Nanobody substitutions against bacterial gluconokinase

The nanobody covers a largely helical surface of gluconokinase, the enzyme that phosphorylates gluconate. An acidic stretch lies beside a patch of mostly nonpolar side chains, with a strand and several loops completing the site.

Target sequence: MILIVMGVSGCGKSTIGQMLADKFNCEFYDGDDFHPAENIAKMSQGIPLNDDDRAPWLRAIQQAIHQLIVEGKDGVFACSALKERYRAILLENNPDTYFVYLKGSYETIWERMSARAGHYMKAGMLQSQFEALEEPANAITVDISGSPETMIAAILKQLSAS

Starting binder sequence: QLQLVETGGGLVKPGGSLRLSCVVSGFIVNSYAMAWVRQAPGKELEWVSSINLKRGVIYYEDSVKGRFTISTDNAKNTLYLQMSSLKPEDTAVYYCARLQSLGEGEWEDHWGQGTQVTVSS

Predicted starting complex, target first:
């Protein structure tokens, strides 16, 4: 079983993703580790990626998921996956792969990110992510306002109901 | 202390080969995204190749695919760029870089001093 924890920057993908990986005794994969260096450079300069930039990145994640499935292994990935067409790429040849959508308001996420010591995000970057976000209809959706433990319990409940 | 030191540059004829080395200290080369970046005279930086062995991903710029090979040797804590079928257009200063996502749109990079590669008759 593969889980892809998705949502805008600052919604807690890494925290929830690692907790799920620990619960299932499997590895956690940060999708940002799959970027070509040129994408990293664009993001560090505050330049949004376009779909040509994303294509090799999404393919690399899709292939990593596929390799786990072929090996009969579980895994948890963090990937923003904001648009339906990005999610479709990740699912290619990848059965037993499910999205976990961490849903939060712009205000909630902005407050969390702005409160971090030594961290910043330009308002334009977060806004563009919300503008790009196509909320998934076919995902395990969890509100980020709860505690991490409450969110994990809600995710596990939805997984057993399916 | 973080250090990245490039060596192996020099003068080579068109069609020749060179291997660039980047010896790193202060971190383990296979634990990070590593890149080779070049700058030709009067031109902008060009991202030649990158590798993240933790995730098994390797990327090449289209103009160097099939001619250049990026690799690491973890025992020597060294990043390599094997360059073959060199062209005058490959003339540049080549830099080794480490890149790390800090998450949430924040990134950290560290660069070496560069090594000159000159491809000329």
């Amino acid at each position: 079983m593969i889980l892809i924890v998705m949502g805008v920057s600052g919604c807690g993908k890494s925290t929830i993703g690692q907790m799920l990986a620990d619960k299932f005794n499997c590895e956690f994969y940060d999708g940002d580790d799959f970027h070509p260096a040129e994408n990293i450079a664009k993001m560090s300069q505050g330049i949004p990626l376009n779909d040509d930039d994303r294509a090799p990145w999404l393919r690399a994640i899709q292939q990593a998921i596929h390799q786990l499935i072929v090996e009969g292994k579980d895994g948890v990935f963090a990937c923003s996956a904001l648009k339906e067409r990005y999610r479709a790429i990740l699912l290619e040849n990848n059965p037993d792969t499910y999205f976990v959508y961490l849903k939060g308001s712009y205000e909630t996420i902005w407050e969390r990110m702005s409160a971090r010591a030594g961290h910043y995000m330009k308002a334009g970057m977060l806004q563009s992510q919300f503008e790009a976000l196509e909320e998934p209809a076919n995902a395990i959706t969890v509100d980020i306002s709860g505690s991490p433990e409450t969110m994990i319990a809600a995710i596990l409940k939805q997984l057993s109901a399916s | 202390q973080l250090q990245l030191v490039e060596t192996g540059g020099g003068l080579v004829k068109p069609g020749g080969s060179l291997r660039l080395s980047c010896v790193v200290s202060g971190f383990i080369v296979n634990s990070y995204a590593m890149a080779w970046v070049r700058q030709a005279p009067g031109k902008e930086l060009e991202w030649v190749s990158s590798i993240n062995l933790k995730r098994g991903v390797i990327y090449y710029e289209d103009s160097v695919k099939g001619r250049f090979t990026i690799s690491t040797d973890n025992a020597k804590n060294t990043l390599y760029l094997q360059m073959s079928s060199l062209k005058p257009e490959d003339t540049a200063v080549y830099y080794c870089a480490r890149l790390q996502s800090l998450g949430e749109g924040e990134w950290e990079d560290h660069w070496g001093q560069g090594t000159q590669v000159t491809v000329s008759s």

Residues are numbered sequentially along each chain, without an antibody numbering scheme. Structures and effects on binding alike are a prediction model's presumably reasonable guesses, not measurements. Each round alters the baseline, meaning the best binder so far, and is judged against it.

Round 1. R55M replaces a CDR2 arginine that forms salt bridges with target E27 and D33, hydrogen-bonds to the F28 backbone and rests against Y29, D33 and F34. In this variant, the binder's predicted hold on the target is far weaker. No reliable bound arrangement emerges, probably because methionine keeps a long side chain but lacks the charge and hydrogen-bond donors that suit this acidic stretch.

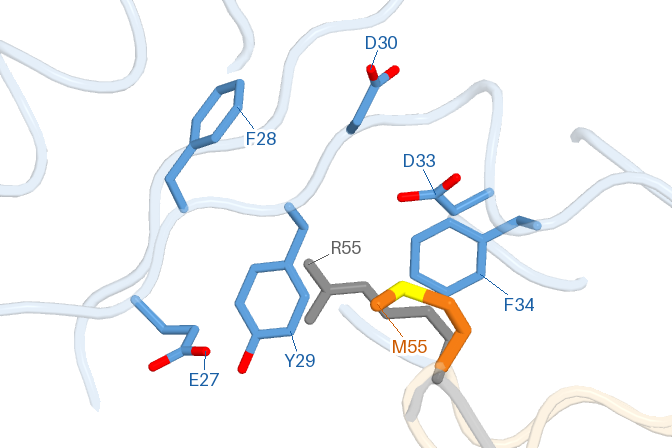
R55M near target E27, F28, D33 and F34, with the old side chain gray, the new one orange and target residues blue. Only one of the repeated predictions is pictured each time, with dashes for its possible hydrogen bonds; the text goes by what most predictions agree on, which may be fewer bonds.

Round 2. K54N changes a CDR2 lysine that only grazes target D33. Predicted recognition of the target is much poorer than in the baseline, and the binder's placement becomes uncertain. So faint a contact hardly explains the loss, though positive charge near an acidic surface may help at a distance.

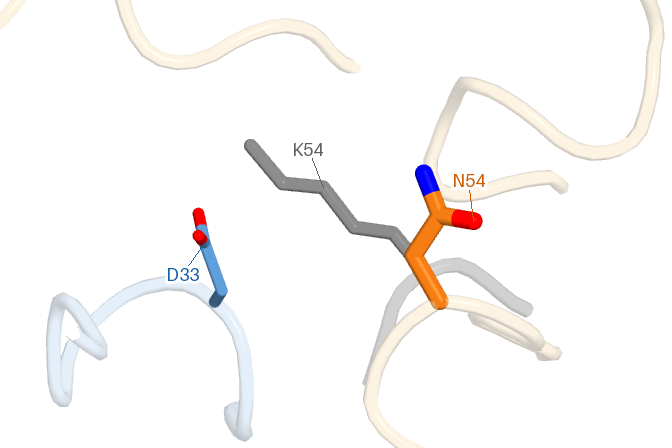
K54N beside target D33.

Round 3. R55D puts aspartate in place of the arginine paired with target E27 and D33. Once it is made, the binder is expected to grip far more loosely than the baseline. The complex cannot be modelled with confidence, plausibly because the salt bridges are gone and like charges now face each other.

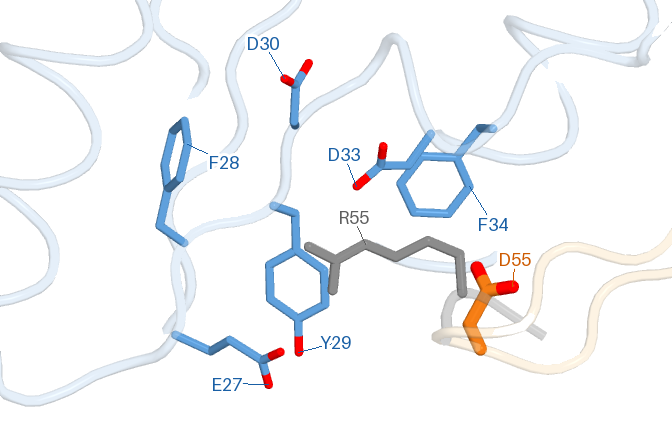
R55D overlaid on the earlier pose, near target E27, D30 and D33.

Round 4. Y59S replaces a CDR2 tyrosine that hydrogen-bonds to the backbone of target F34 and lies against H35, P36 and P56. The modelled hold is far weaker, with no dependable placement. Serine keeps a hydroxyl, but it is probably too short to reach that backbone and has no ring to cover the prolines.

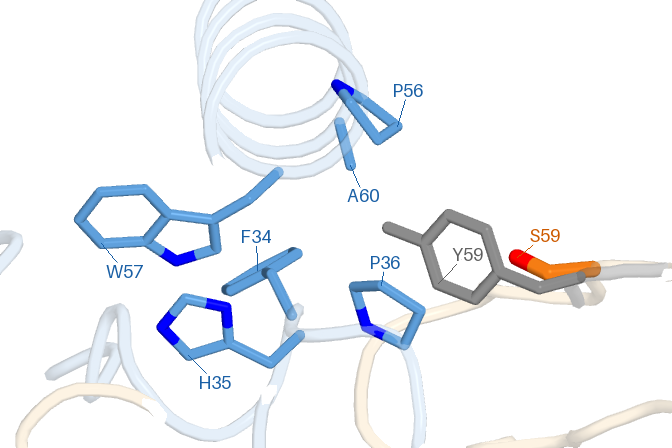
Y59S overlaid on the earlier pose, near target F34, H35, P36 and P56.

Round 5. E104H alters a CDR3 glutamate that hydrogen-bonds to target S9 and the G10 backbone, forms a salt bridge with R116 and touches H119. Computed recognition is much poorer than in the baseline. The binder finds no clear position, which suggests that histidine cannot stand in for a negatively charged hydrogen-bond acceptor here.

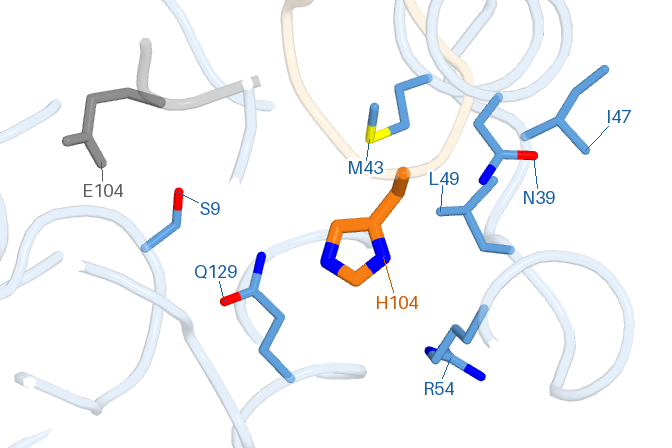
E104H overlaid on the earlier pose, with target S9, N39 and M43 among the residues drawn.

Round 6. Y59L, L99K and S101Y come together. The tyrosine covers target H35, P36 and P56, while in CDR3 the leucine meets target A37 and I40 and the serine brushes target D32. With these substitutions, the binder is predicted to grip far more loosely, and no trustworthy complex results. Ring loss, charge on a nonpolar patch and added bulk could each contribute.

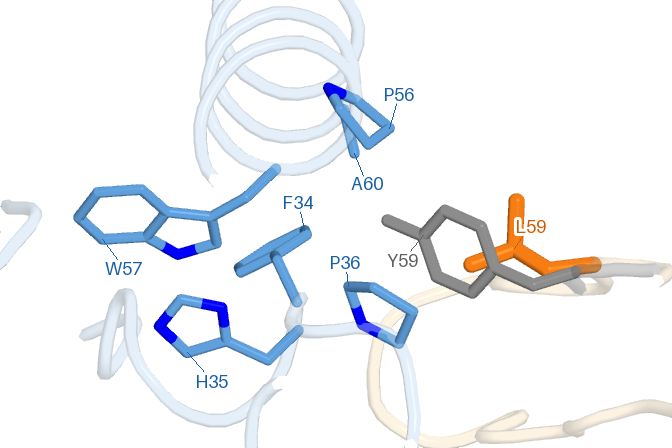
Y59L overlaid on the earlier pose, near target F34, P36 and P56.

Round 7. S101K alone replaces the serine at the edge of target D32. The predicted hold is stronger, and this variant becomes the baseline. The lysine forms salt bridges with target D30 and D32 and lies along D32, so complementary charge is the likely benefit. Elsewhere, binder E104 now rests against target S9 and pairs with target K13, and binder E106 meets target Y120.

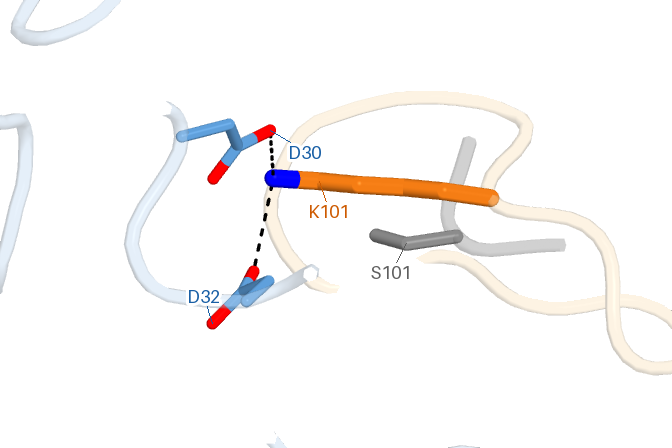
S101K with target D30 and D32.

Round 8. I28T in CDR1 accompanies E106I and D109L in CDR3. Of the old residues, only E106 has a steady partner, target Y120. Predicted recognition is greatly improved over the baseline, and all three substitutions are carried forward. Binder I106 keeps the Y120 contact, L109 reaches target A41, and T28 makes no lasting contact. Trading acids for nonpolar side chains may improve packing and ease repulsion from the acidic site, but no single substitution can be credited.

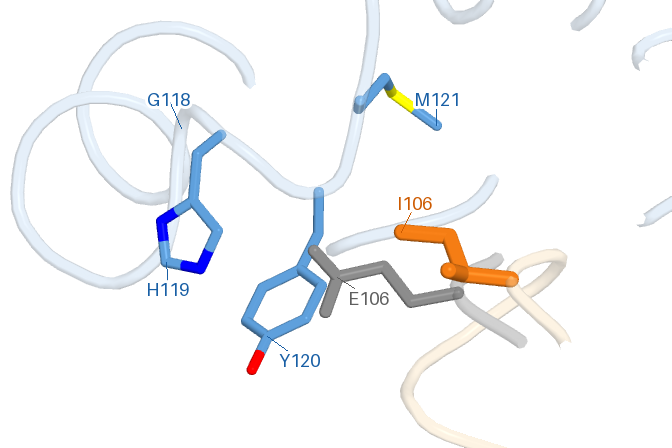
E106I with target G118, H119, Y120 and M121.

Round 9. S50I, Y59V and L102M are combined. S50 in CDR2 touches target A37 and hydrogen-bonds to its backbone, Y59 now bonds to the backbones of target F34 and P56, and L102 in CDR3 skims target Y120. Once these substitutions are made, the expected grip is far looser than the baseline's. The binding geometry is unresolved. Lost backbone hydrogen bonds are a plausible cause, though the three effects cannot be separated.

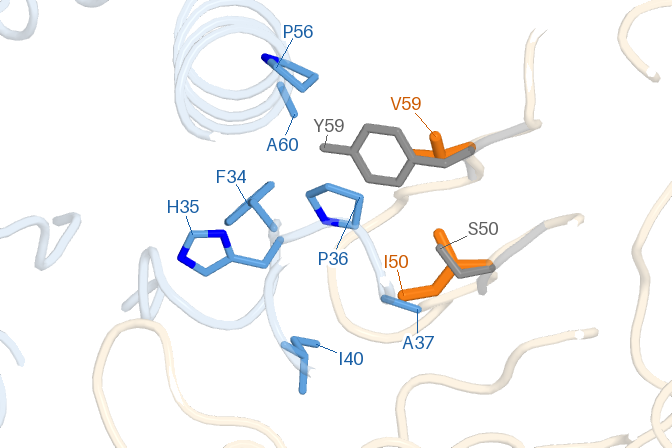
Y59V and S50I overlaid on the earlier pose, near target F34, P36, A37 and P56.

Round 10. E104T shortens the glutamate that engages target S9, G10 and K13. The computed hold is far weaker, with no convincing bound position. Threonine, like histidine earlier, lacks a carboxylate, which appears to be what this loop and the nearby target lysine call for.

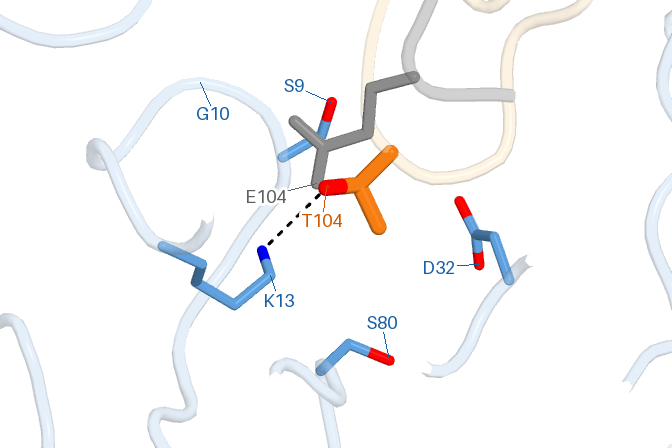
E104T with target S9, G10 and K13.

Round 11. L102G removes the side chain that makes glancing contact with target Y120. Modelled recognition is much poorer than in the baseline, and the binder cannot be placed reliably. The contacts do not explain this, although glycine may loosen CDR3 between binder K101 and E104.

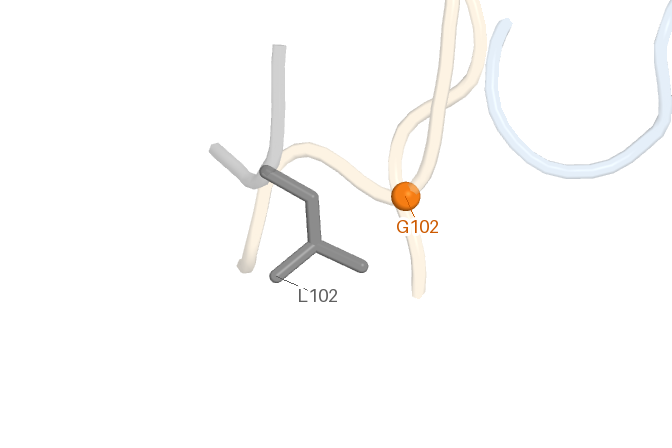
L102G overlaid on the earlier pose, with no target residue close enough to draw.

Round 12. Y59S returns on the current baseline, where the tyrosine bonds to the target F34 and P56 backbones and covers H35, P36 and P56. With it, the binder is predicted to grip far more loosely. This time the complex can be modelled, and serine only brushes target P36 and A37. The missing hydrogen bonds and packing support the idea that a hydroxyl needs the ring's reach.

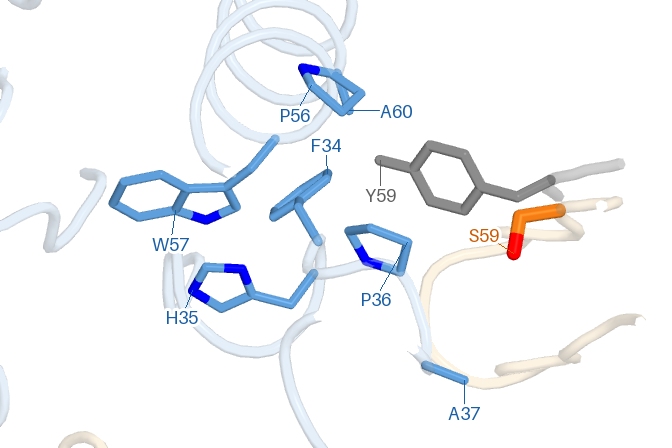
Y59S with target F34, P36, A37 and P56.

Round 13. L53A trims a CDR2 leucine that has no consistent contact with the target. The predicted hold is stronger, and the substitution joins the baseline. Alanine has no steady partner either, so contacts leave the gain unexplained. A smaller residue may let the loop settle more favorably.

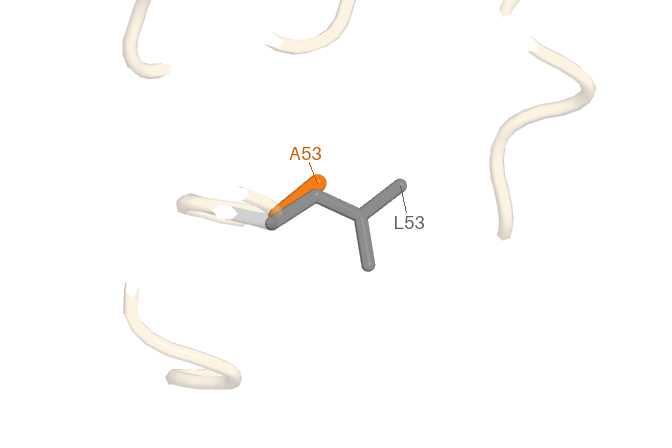
L53A, with no target residue close enough to draw.

Round 14. A33L enlarges a CDR1 alanine just within reach of target I40. Computed recognition is about equal to that of the baseline, so alanine stays. Leucine does rest against target A37 and I40, but binder L99 already covers both, perhaps leaving little to gain.

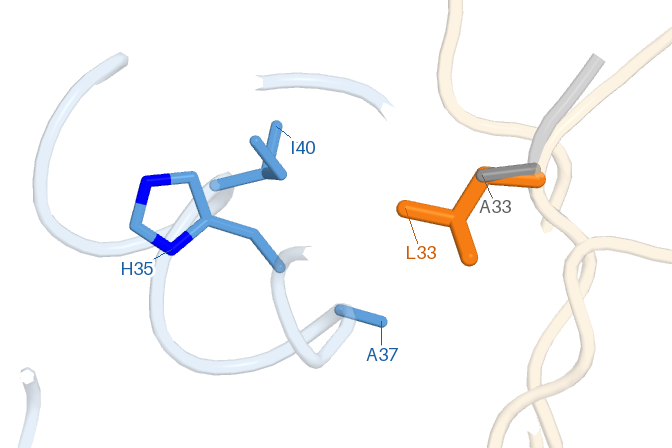
A33L with target H35, A37 and I40.

Round 15. Y59V is made alone, replacing the ring that lies across target H35, P36 and P56. The binder is expected to grip far more loosely than the baseline and has no well-defined position. Since neither a small polar residue nor a small nonpolar one serves, the site probably needs tyrosine's combination of reach, flat surface and hydroxyl.

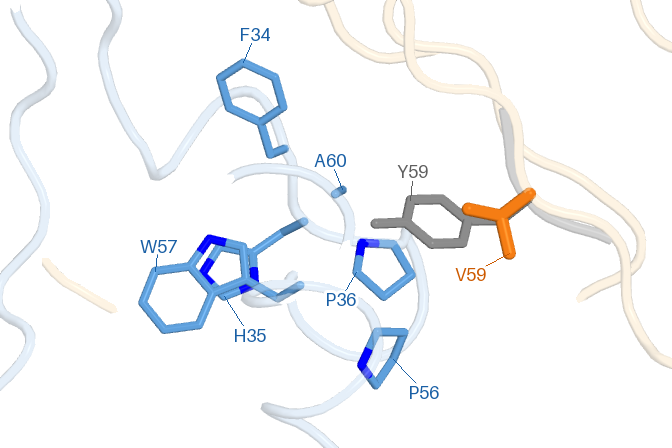
Y59V overlaid on the earlier pose, near target F34, H35, P36 and P56.

Round 16. N52H, K54R and K101L arrive together. N52 in CDR2 hydrogen-bonds to the backbone of target D33, K54 now has no steady partner, and K101 pairs with target D30 and D32. The modelled hold is far weaker, and the bound arrangement is uncertain. Losing the K101 salt bridges is one plausible cause, but the CDR2 changes may share the blame.

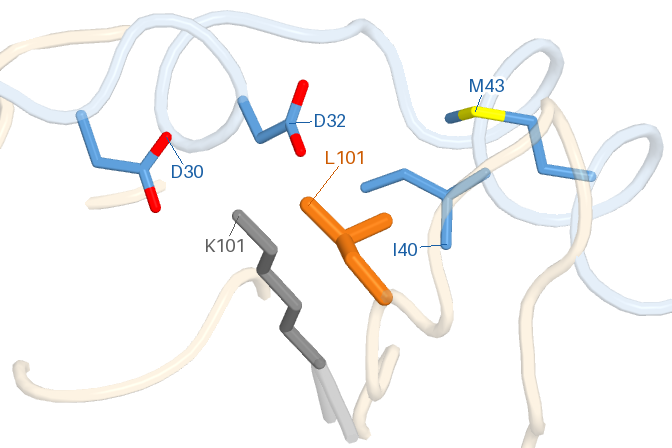
K101L overlaid on the earlier pose, near target D30, D32, I40 and M43.

Round 17. K101Y changes only the lysine that bridges to target D30 and D32. Predicted recognition is much poorer than in the baseline, with no credible placement. Lost charge probably matters, but the starting design could be placed with an uncharged serine here, so tyrosine's bulk may also interfere.

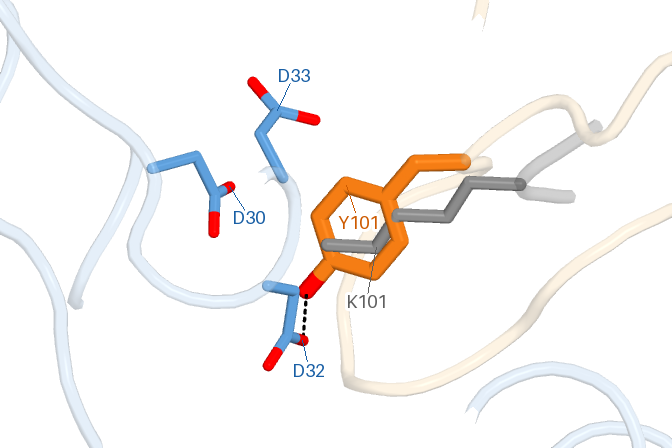
K101Y with target D30, D32 and D33.

The best design overall is the baseline from round 13, carrying I28T, L53A, S101K, E106I and D109L. It is predicted to bind far better than the start, and its interface is modelled with confidence.

Final binder sequence: QLQLVETGGGLVKPGGSLRLSCVVSGFTVNSYAMAWVRQAPGKELEWVSSINAKRGVIYYEDSVKGRFTISTDNAKNTLYLQMSSLKPEDTAVYYCARLQKLGEGIWELHWGQGTQVTVSS

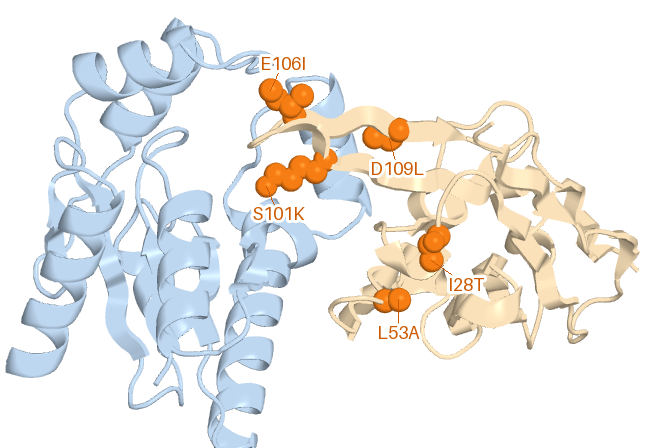
The whole final complex, with the target pale blue, the binder pale orange and side chains that differ from the start as orange spheres.

Against this target, the predictions favor charges matched to their local surroundings. Binder R55 faces target E27 and D33, binder K101 faces target D30 and D32, and the acidic binder E104 meets target S9, G10 and K13. They also favor tyrosine at binder position 59, packing over the target's prolines while bonding to its backbone.

Nonpolar side chains appear to suit much of the remaining surface. Binder W47, L99, W107 and L109 cover the helical face from target A37 to S44, while binder V57 meets target F34 and binder I106 meets target Y120. The small polar S50 and N52 of the binder add hydrogen bonds to the target backbone. None of these positions is tested alone, so their individual worth is less certain.

Where contact is faint or absent, the predictions prefer binder K54 to asparagine, A53 to leucine and L102 to glycine, and extra bulk at position 33 brings no clear gain. The changes they weigh against at the interface are removing or reversing the charge at 55, shrinking Y59, giving up the carboxylate at 104 and placing a bulky uncharged ring at 101.